# Changing a nanobody against a bacterial antibiotic biosynthesis monooxygenase

Target, antibiotic biosynthesis monooxygenase: MDFQDFLRHQFAHVVIGEFKPGKFETAKKLYEEAVLTYKEGFKGAYLLQEPGTDKGISVIFWENVEDMTANHSEAYQHILQQMMPLFAQPPQTTVYELVCEIQPASTED

Starting nanobody, numbered sequentially along the chain: EVQLVESGGGVVQPGGSLRLSCAASGFASSDYPLYWYRQAAGIERELIASIMEFGLRVYVKSVKGRFTISRDNSENTMYLQMNSLRAEDTGLYYCATVTKSKNSGKGTDHWGQGTLVTVSS

Backbone model:
Amino acid sequence: MDFQDFLRHQFAHVVIGEFKPGKFETAKKLYEEAVLTYKEGFKGAYLLQEPGTDKGISVIFWENVEDMTANHSEAYQHILQQMMPLFAQPPQTTVYELVCEIQPASTED
Amino acid sequence: EVQLVESGGGVVQPGGSLRLSCAASGFASSDYPLYWYRQAAGIERELIASIMEFGLRVYVKSVKGRFTISRDNSENTMYLQMNSLRAEDTGLYYCATVTKSKNSGKGTDHWGQGTLVTVSS
């Protein structure tokens, strides 16, 4: 057993928002580009859409809170400049700690 | 309890400058993204600039290079320096944020009352 695995500690940057009508696909492409810029401390990203709407939830997992700011590269900032105006209203942002993670039982083959 | 109060609007000639202030109270504004919106007569509010909770500043194309957003954490106040003003910049300028309720975790929108900027000869 690797003792560092059970000491692992993760945080989630969560954004809840709604894009201007018809802008979700554009925002999704920018989101994918932004995630590709992430390096140190990035642990995964999920973008959820309420079907049939322009409402979404982004969840990005990080090893440390400090890794969030450390990944504000010039490329990331350029992408964010394009994405933020696509929101219809100010999005809600919050940082959470990952306190429980449950995976389904593995199915071979 | 959460309040945002804009000030600094006025009448200015094209090419002129104005500095808007957004005084925040009831929360530590450094913990939340802050936004500047403007609303011209007859159209929807539009985002023009934001300063994110980590200090990253974002501008829309129409104001980039002319407007500068900043925050003074010791005064709990956000600013918008507007230079090279144009007639198209005329409108009501609002600051905004979304705070999170401790009890429910629900986001609550907060808007100021707006400050009027008129760019005219």
């Amino acid at each position: 057993m690797d003792f560092q695995d059970f000491l692992r500690h993760q945080f989630a940057h969560v954004v809840i928002g709604e894009f201007k009508p018809g802008k979700f696909e554009t925002a999704k492409k920018l989101y994918e580009e932004a995630v590709l810029t992430y390096k140190e401390g990035f642990k995964g990203a999920y973008l959820l859409q309420e079907p049939g709407t322009d409402k979404g939830i982004s969840v990005i997992f990080w090893e440390n809170v400090e890794d969030m700011t450390a990944n504000h590269s010039e490329a990331y900032q350029h992408i964010l400049q394009q994405m933020m105006p696509l929101f219809a209203q100010p999005p809600q942002t919050t940082v959470y700690e990952l306190v429980c993670e449950i995976q389904p039982a593995s199915t071979e083959d | 309890e959460v309040q945002l109060v804009e000030s600094g609007g006025g009448v200015v000639q094209p090419g002129g400058s104005l500095r808007l202030s957004c005084a925040a109270s009831g929360f530590a504004s450094s913990d939340y993204p802050l936004y500047w919106y403007r609303q011209a007569a007859g159209i929807e509010r539009e985002l023009i600039a934001s300063i994110m909770e980590f200090g990253l500043r974002v501008y829309v194309k129409s104001v980039k290079g002319r407007f500068t957003i900043s925050r003074d954490n010791s005064e709990n106040t956000m600013y918008l320096q507007m230079n090279s003003l144009r007639a198209e910049d005329t409108g009501l300028y609002y600051c905004a944020t979304v705070t999170k309720s401790k009890n429910s975790g629900k986001g609550t929108d907060h808007w100021g009352q707006g400050t009027l900027v008129t760019v005219s000869s």

All structures and effects on binding described here are computed, not measured.

## Variant 1: D31N, K100P, G107K

What happens when CDR1 loses a negative charge and CDR3 changes at two positions?

Prediction: The variant ranks worse than its parent, the starting design. In the parent, binder Lys100 hydrogen-bonds to target Tyr96 and the backbone of binder Gly107 to target Gln92, while binder Asp31 has no lasting contact. Proline and lysine may reshape CDR3, but the variant's placement is too uncertain to tell.

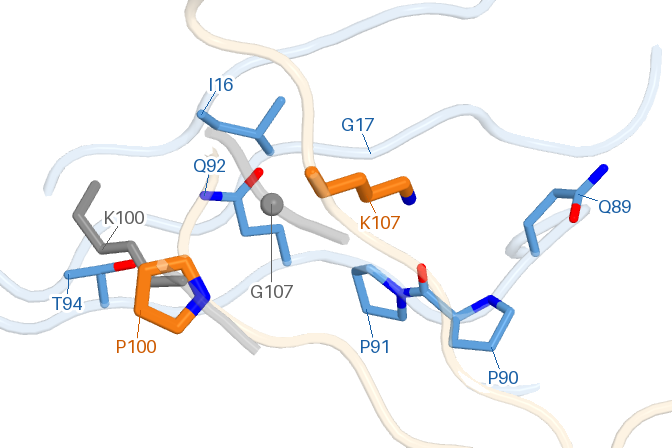
K100P and G107K overlaid on the parent's pose near target Pro90, Gln92 and Thr94, with old side chains gray, new ones orange and target residues blue. Throughout, dashed lines are the polar contacts of just the one model drawn; some don't hold up in repeat predictions, and the text doesn't count them.

## Variant 2: E53D, G107P

How does a shorter acid in CDR2 fare alongside a proline in CDR3?

Prediction: Predicted binding is essentially unchanged, and the parent stays. Like the glutamate, binder Asp53 hydrogen-bonds to target His13 and Thr93. Binder positions 105 and 107 lose their backbone bonds to target Gln92, but the new proline rests against that residue, perhaps compensating.

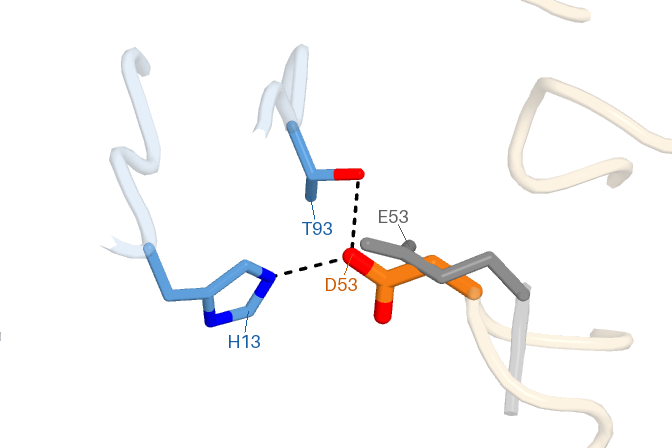
E53D beside target His13 and Thr93.

## Variant 3: Y35R, L56V, Y59D

What if two tyrosines become charged and a CDR2 leucine is shortened?

Prediction: The modelled interaction gets weaker, so the changes are dropped. In the parent, binder Tyr35 in CDR1 lies against target Pro90 and Pro91, whereas binder Tyr59 only grazes target Gln81. Aromatic rings pair well with prolines, so arginine may be a poor substitute, though no reliable complex emerges to show it.

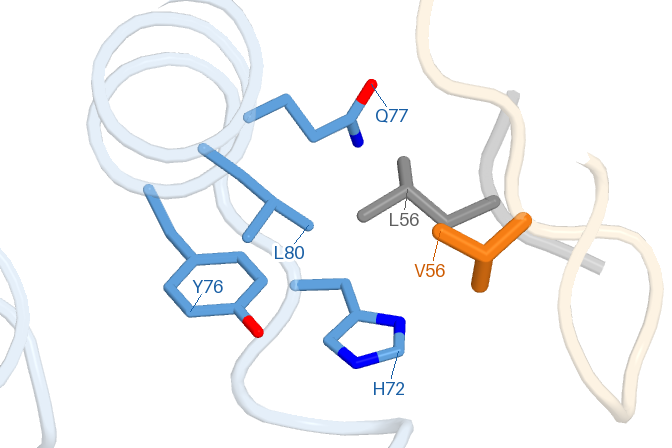
L56V overlaid on the parent's pose near target His72, Tyr76, Gln77 and Leu80.

## Variant 4: Y59H, V98T, K100Q

What do three polar replacements across CDR2 and CDR3 do?

Prediction: Predicted binding is reduced, and the parent is kept. Binder Val98 normally sits against target Pro90 and Gln92. Threonine has a similar shape but may put a hydroxyl where a methyl fits better. The new contacts are unresolved, and either companion change could contribute.

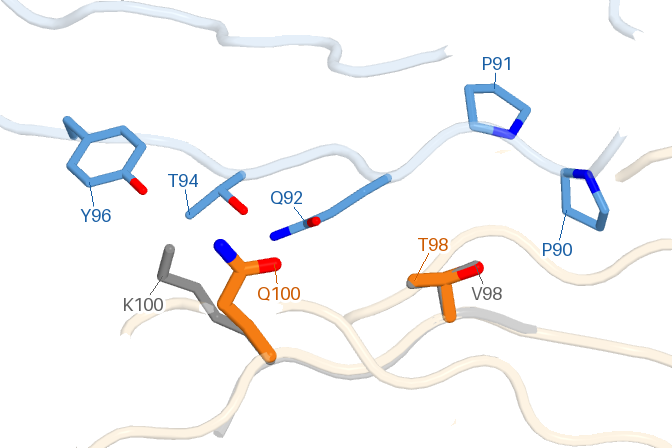
V98T and K100Q overlaid on the parent's pose near target Pro90, Gln92 and Tyr96.

## Variant 5: L56S, V58Y

What follows when one CDR2 side chain shrinks and another grows?

Prediction: This variant is expected to be a weaker binder and is set aside. In the parent, binder Leu56 touches target His72, Tyr76, Gln77 and Leu80, and binder Val58 touches target Leu80, Gln81 and Met84. Serine may cover too little of this largely helical surface and tyrosine may crowd it, although the variant has no dependable pose.

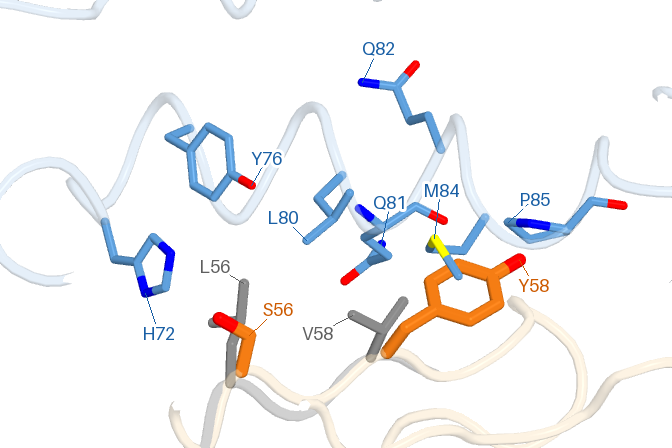
L56S and V58Y overlaid on the parent's pose near target Tyr76, Leu80 and Met84.

## Variant 6: Y35E, V58L

How does an acid in CDR1 combine with a larger aliphatic residue in CDR2?

Prediction: The pair is inferior by the score and is discarded. The binding geometry is uncertain, but glutamate would replace the ring covering target Pro90 and Pro91 with a charge that is costly to bury. Binder Leu58 might also be too bulky for the target helix.

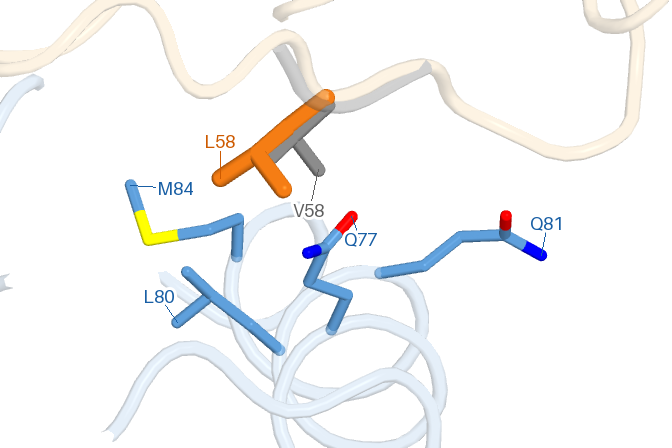
V58L overlaid on the parent's pose near target Leu80, Gln81 and Met84.

## Variant 7: Y35H, A96D, G105A

What is the effect of a smaller CDR1 ring plus an acid and an alanine in CDR3?

Prediction: The variant ranks worse, leaving the parent in place. Binder Tyr35 and, marginally, Ala96 meet target Pro90, so two changes bring polar groups toward a nonpolar ring. G105A could also disturb a backbone bond to target Gln92. Without a trustworthy pose, both explanations remain inferences.

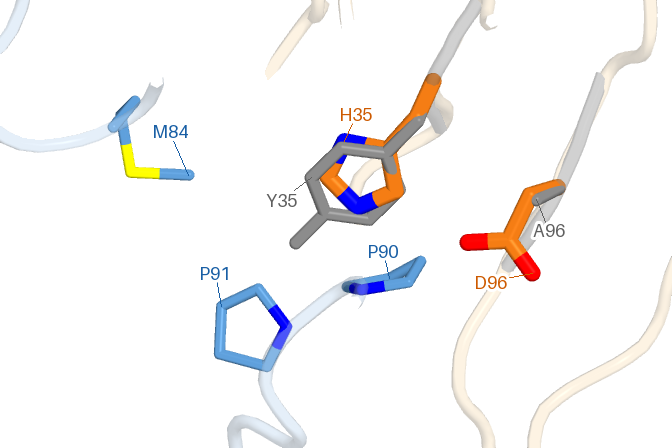
Y35H and A96D overlaid on the parent's pose near target Met84, Pro90 and Pro91.

## Variant 8: E53N, F54L

What if neighbouring CDR2 residues give up a charge and a ring?

Prediction: Predicted binding is reduced, and neither change is kept. In the parent, binder Glu53 hydrogen-bonds to target His13 and Thr93, while binder Phe54 leans on target Met68 and Thr69. The smaller replacements may reach these partners less well, but their placement is doubtful.

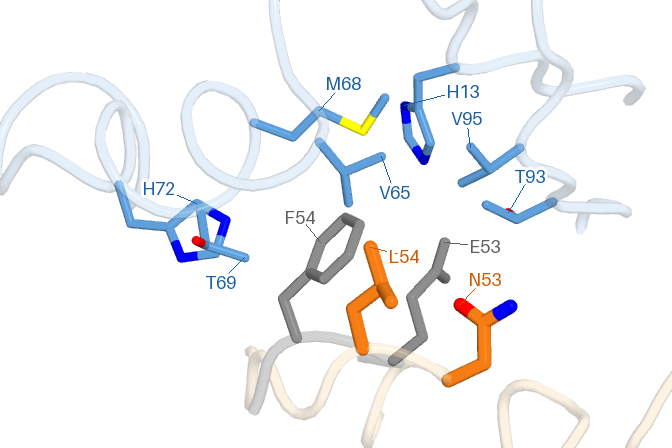
E53N and F54L with target His13, Met68, Thr69 and Thr93.

## Variant 9: P33N, F54G, K100R

How does the design respond to one change in each CDR?

Prediction: The modelled interaction weakens, and the parent stands. Glycine removes the ring that meets target Met68 and Thr69, a plausible cost. The other changes affect residues facing target Thr93 and Tyr96, and with no clear binding mode the three effects cannot be separated.

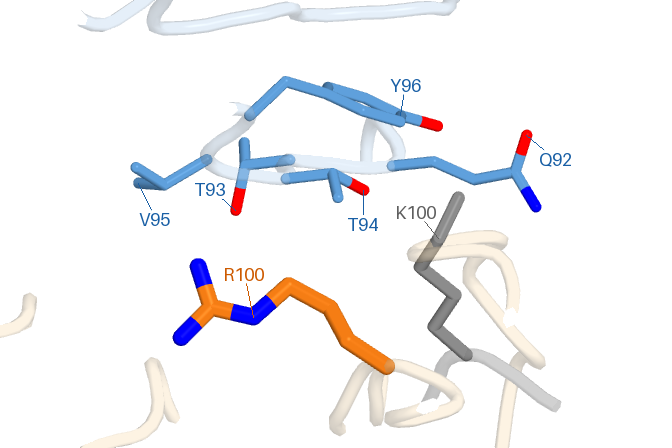
K100R beside the target stretch from Gln92 to Tyr96.

## Variant 10: L56V, G107H

What comes of trimming the CDR2 leucine while adding histidine to CDR3?

Prediction: A weaker binder is expected, so both changes are dropped. Valine may not span the target patch from His72 to Leu80 as leucine does, consistent with variants 3 and 5. The complex is poorly defined, however, and binder His107 could also matter.

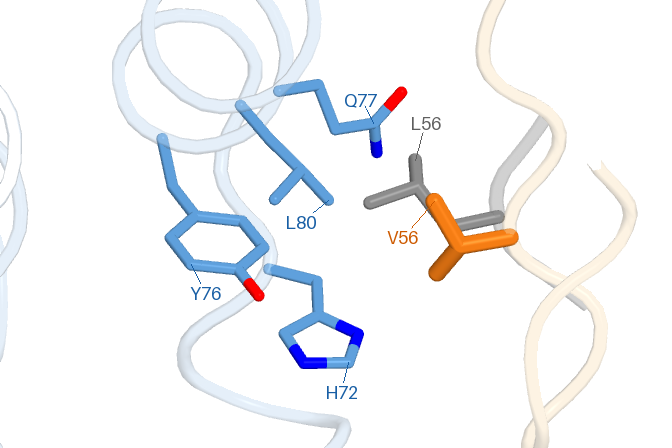
L56V with target His72, Tyr76, Gln77 and Leu80.

## Variant 11: P33V, G107K

How does valine in CDR1 pair with lysine in CDR3?

Prediction: The pair ranks worse and is not carried forward. In the parent, binder Pro33 rests on target Thr93. Valine gives up proline's rigidity without offering a side-chain partner for the threonine hydroxyl. That may be the cost, but no credible pose confirms it.

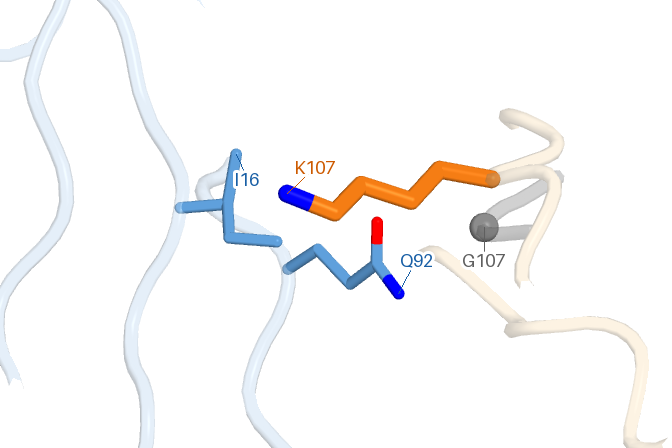
G107K overlaid on the parent's pose near target Ile16 and Gln92.

## Variant 12: P33N, M52W

What happens with an amide in CDR1 and a tryptophan in CDR2?

Prediction: Predicted binding is greatly improved, and this variant becomes the parent. Binder Met52 touches only target Met84, whereas Trp52 reaches target Val15, Leu80, Met84, Pro91 and Thr93. The broad indole appears to fill a mostly hydrophobic space between helix and strand. Binder Asn33 turns a packing contact with target Thr93 into a hydrogen bond.

Elsewhere, binder Glu53 trades its hydrogen bond to target His13 for packing, and binder Lys100 loses its bond to target Tyr96, so neither bond seems essential. The gain belongs to the pair, since neither change is tested alone.

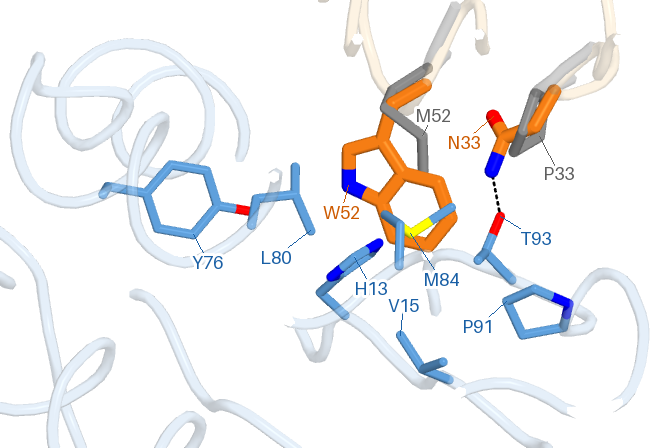
M52W and P33N with target Val15, Leu80, Met84, Pro91 and Thr93.

## Variant 13: R57I, G107K, D109N

What if CDR2 loses an arginine while CDR3 gains a lysine and loses an acid?

Prediction: The variant is superior by the score, and all three changes carry forward. Binder Lys107 lies along target Gln92 and hydrogen-bonds to target Thr94 and the Thr93 backbone. Binder Asn109 bonds to target Gln89 and presses on Pro90, both of which the aspartate only brushes. Binder Ile57 just reaches target Gln77.

Binder Tyr35 and Tyr37 gain bonds to the target backbone at Pro91 and Gln89, respectively. Target Lys20 exchanges a salt bridge with binder Glu44 for a bond to the backbone of binder Arg45. Binder Tyr35 also loses contact with target Met84, as does binder Trp52 with target Val15. The added hydrogen bonds plausibly outweigh these losses. Given variants 1 and 11, any value of G107K seems to depend on context.

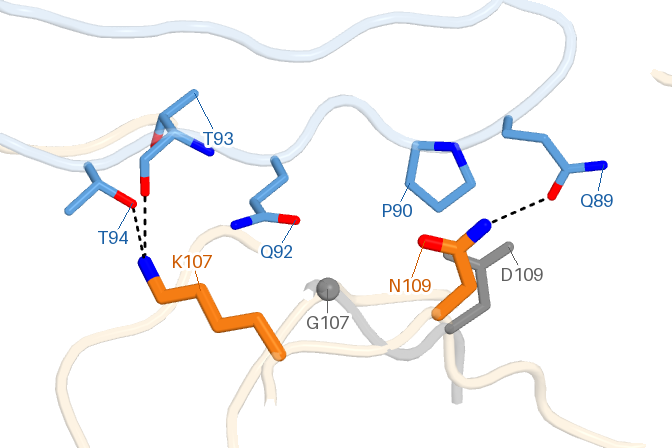
G107K and D109N with target Gln89, Pro90, Gln92, Thr93 and Thr94.

## Variant 14: S29L, W52F, F54G

How do two smaller CDR2 residues fare with a leucine in CDR1?

Prediction: The modelled interaction gets far weaker, and the parent is retained. Binder Ser29 has no stable target partner, but Trp52 meets target Leu80, Phe87, Pro91 and Thr93, and binder Phe54 covers target Val65, Met68 and Thr69. Shrinking one ring and removing the other probably sacrifices hydrophobic contact, though the variant cannot be placed reliably.

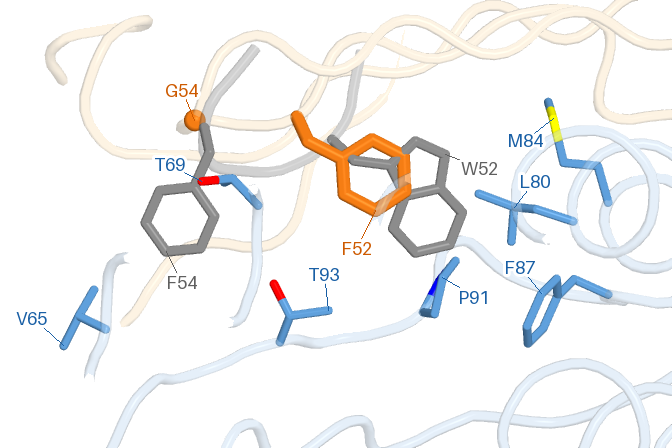
W52F and F54G with target Val65, Thr69, Leu80 and Phe87.

## Variant 15: N33H, W52I

What do histidine and isoleucine do at binder positions 33 and 52?

Prediction: This is expected to be a much weaker binder and is rejected. Isoleucine lacks the indole's reach and flat face, and histidine may not reproduce asparagine's hydrogen bond to target Thr93. The structure is too uncertain to say which matters more.

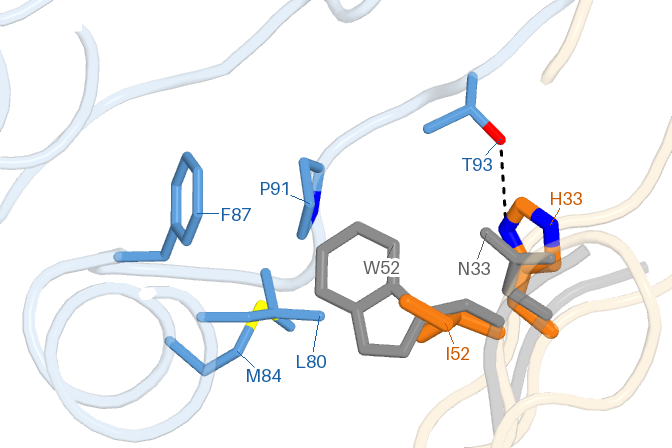
W52I and N33H with target Leu80, Phe87, Pro91 and Thr93.

## Variant 16: A28S, W52F

What if W52F comes with only a small CDR1 change?

Prediction: The variant ranks about the same, so the parent keeps Ala28 and Trp52. Binder position 28 makes no persistent contact either way, and Phe52 settles against target Leu80 and Met84. Binder Asn109 gains a bond to target Gln92, while binder Ala96 leaves target Pro90. A smaller aromatic appears sufficient here, which points to F54G as the likelier cost in variant 14.

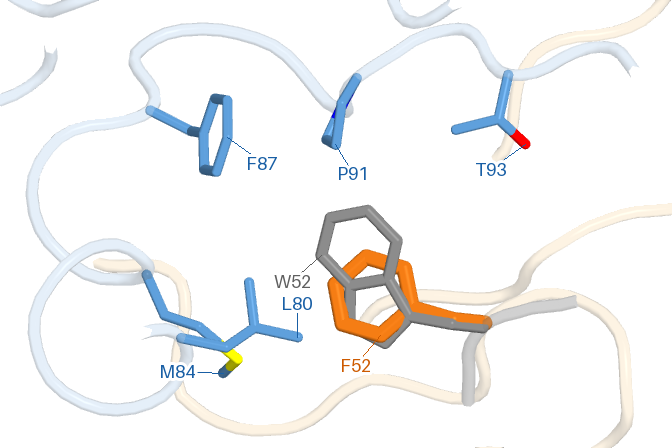
W52F with target Leu80, Met84, Phe87, Pro91 and Thr93.

## Variant 17: L34V, Y59L

What is the effect of smaller aliphatic residues in CDR1 and CDR2?

Prediction: Predicted binding is improved, making this the new parent. Binder position 34 has no regular target contact before or after, and position 59 keeps its backbone hydrogen bond to target Gln81. Binder Tyr37 gains a bond to the backbone of target Phe87. The changed residues' own contacts do not explain the gain, which may be indirect.

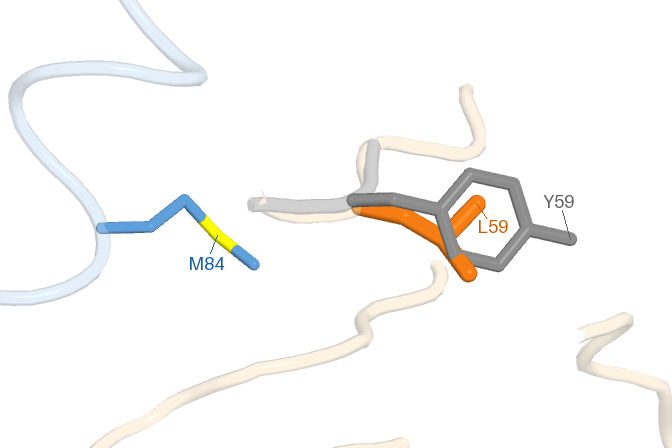
Y59L with target Met84.

## Variant 18: D31G, F54G, S104T

What follows from glycines in CDR1 and CDR2 and a threonine in CDR3?

Prediction: The variant ranks far worse and is dropped, with no convincing pose. Of the three original binder residues, only Phe54 consistently touches the target, at Val65, Met68, Thr69 and Val95. Losing its ring is the likeliest cause, in line with variants 9 and 14, although F54G never appears alone.

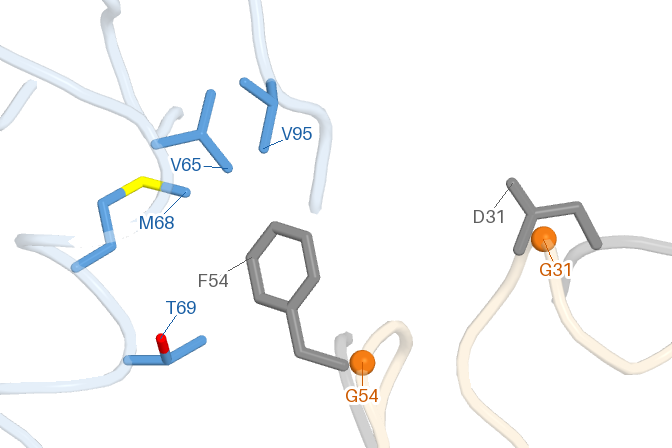
F54G and D31G with target Val65, Met68, Thr69 and Val95.

## The resulting design

Variant 17 is the best overall. It carries P33N, L34V, M52W, R57I, Y59L, G107K and D109N, ranks far better than the start and has a confidently predicted interface.

Final sequence: EVQLVESGGGVVQPGGSLRLSCAASGFASSDYNVYWYRQAAGIERELIASIWEFGLIVLVKSVKGRFTISRDNSENTMYLQMNSLRAEDTGLYYCATVTKSKNSGKKTNHWGQGTLVTVSS

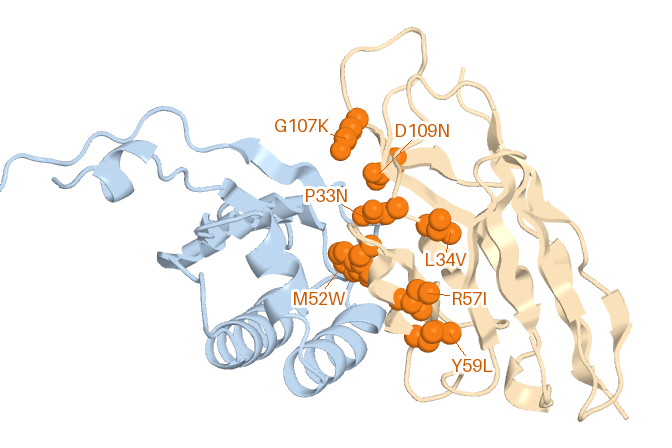
The whole final complex, with the target pale blue, the binder pale orange and side chains that differ from the start as orange spheres.

## What this target wants from a binder

The predictions favor a largely hydrophobic CDR2. Binder position 52 suits an aromatic, tryptophan or phenylalanine, near target Leu80. Binder Phe54 covers the patch around target Met68, while binder Leu56 and Val58 follow the target surface from His72 to Met84.

Around target Pro90 and Pro91, they favor binder Tyr35 and the framework aromatics Tyr37 and Trp111, supported by small nonpolar Ala96 and Val98. Hydrogen-bonding side chains complete the interface: binder Asn33 and an acid at 53 for target Thr93, binder Lys107 for target Thr94, and binder Asn109 for target Gln89.

The predictions argue against removing the binder's Phe54 ring, shortening Leu56, enlarging Val58, putting isoleucine at 52, or placing charges against the target prolines. Because every variant combines changes, each of these preferences remains an inference.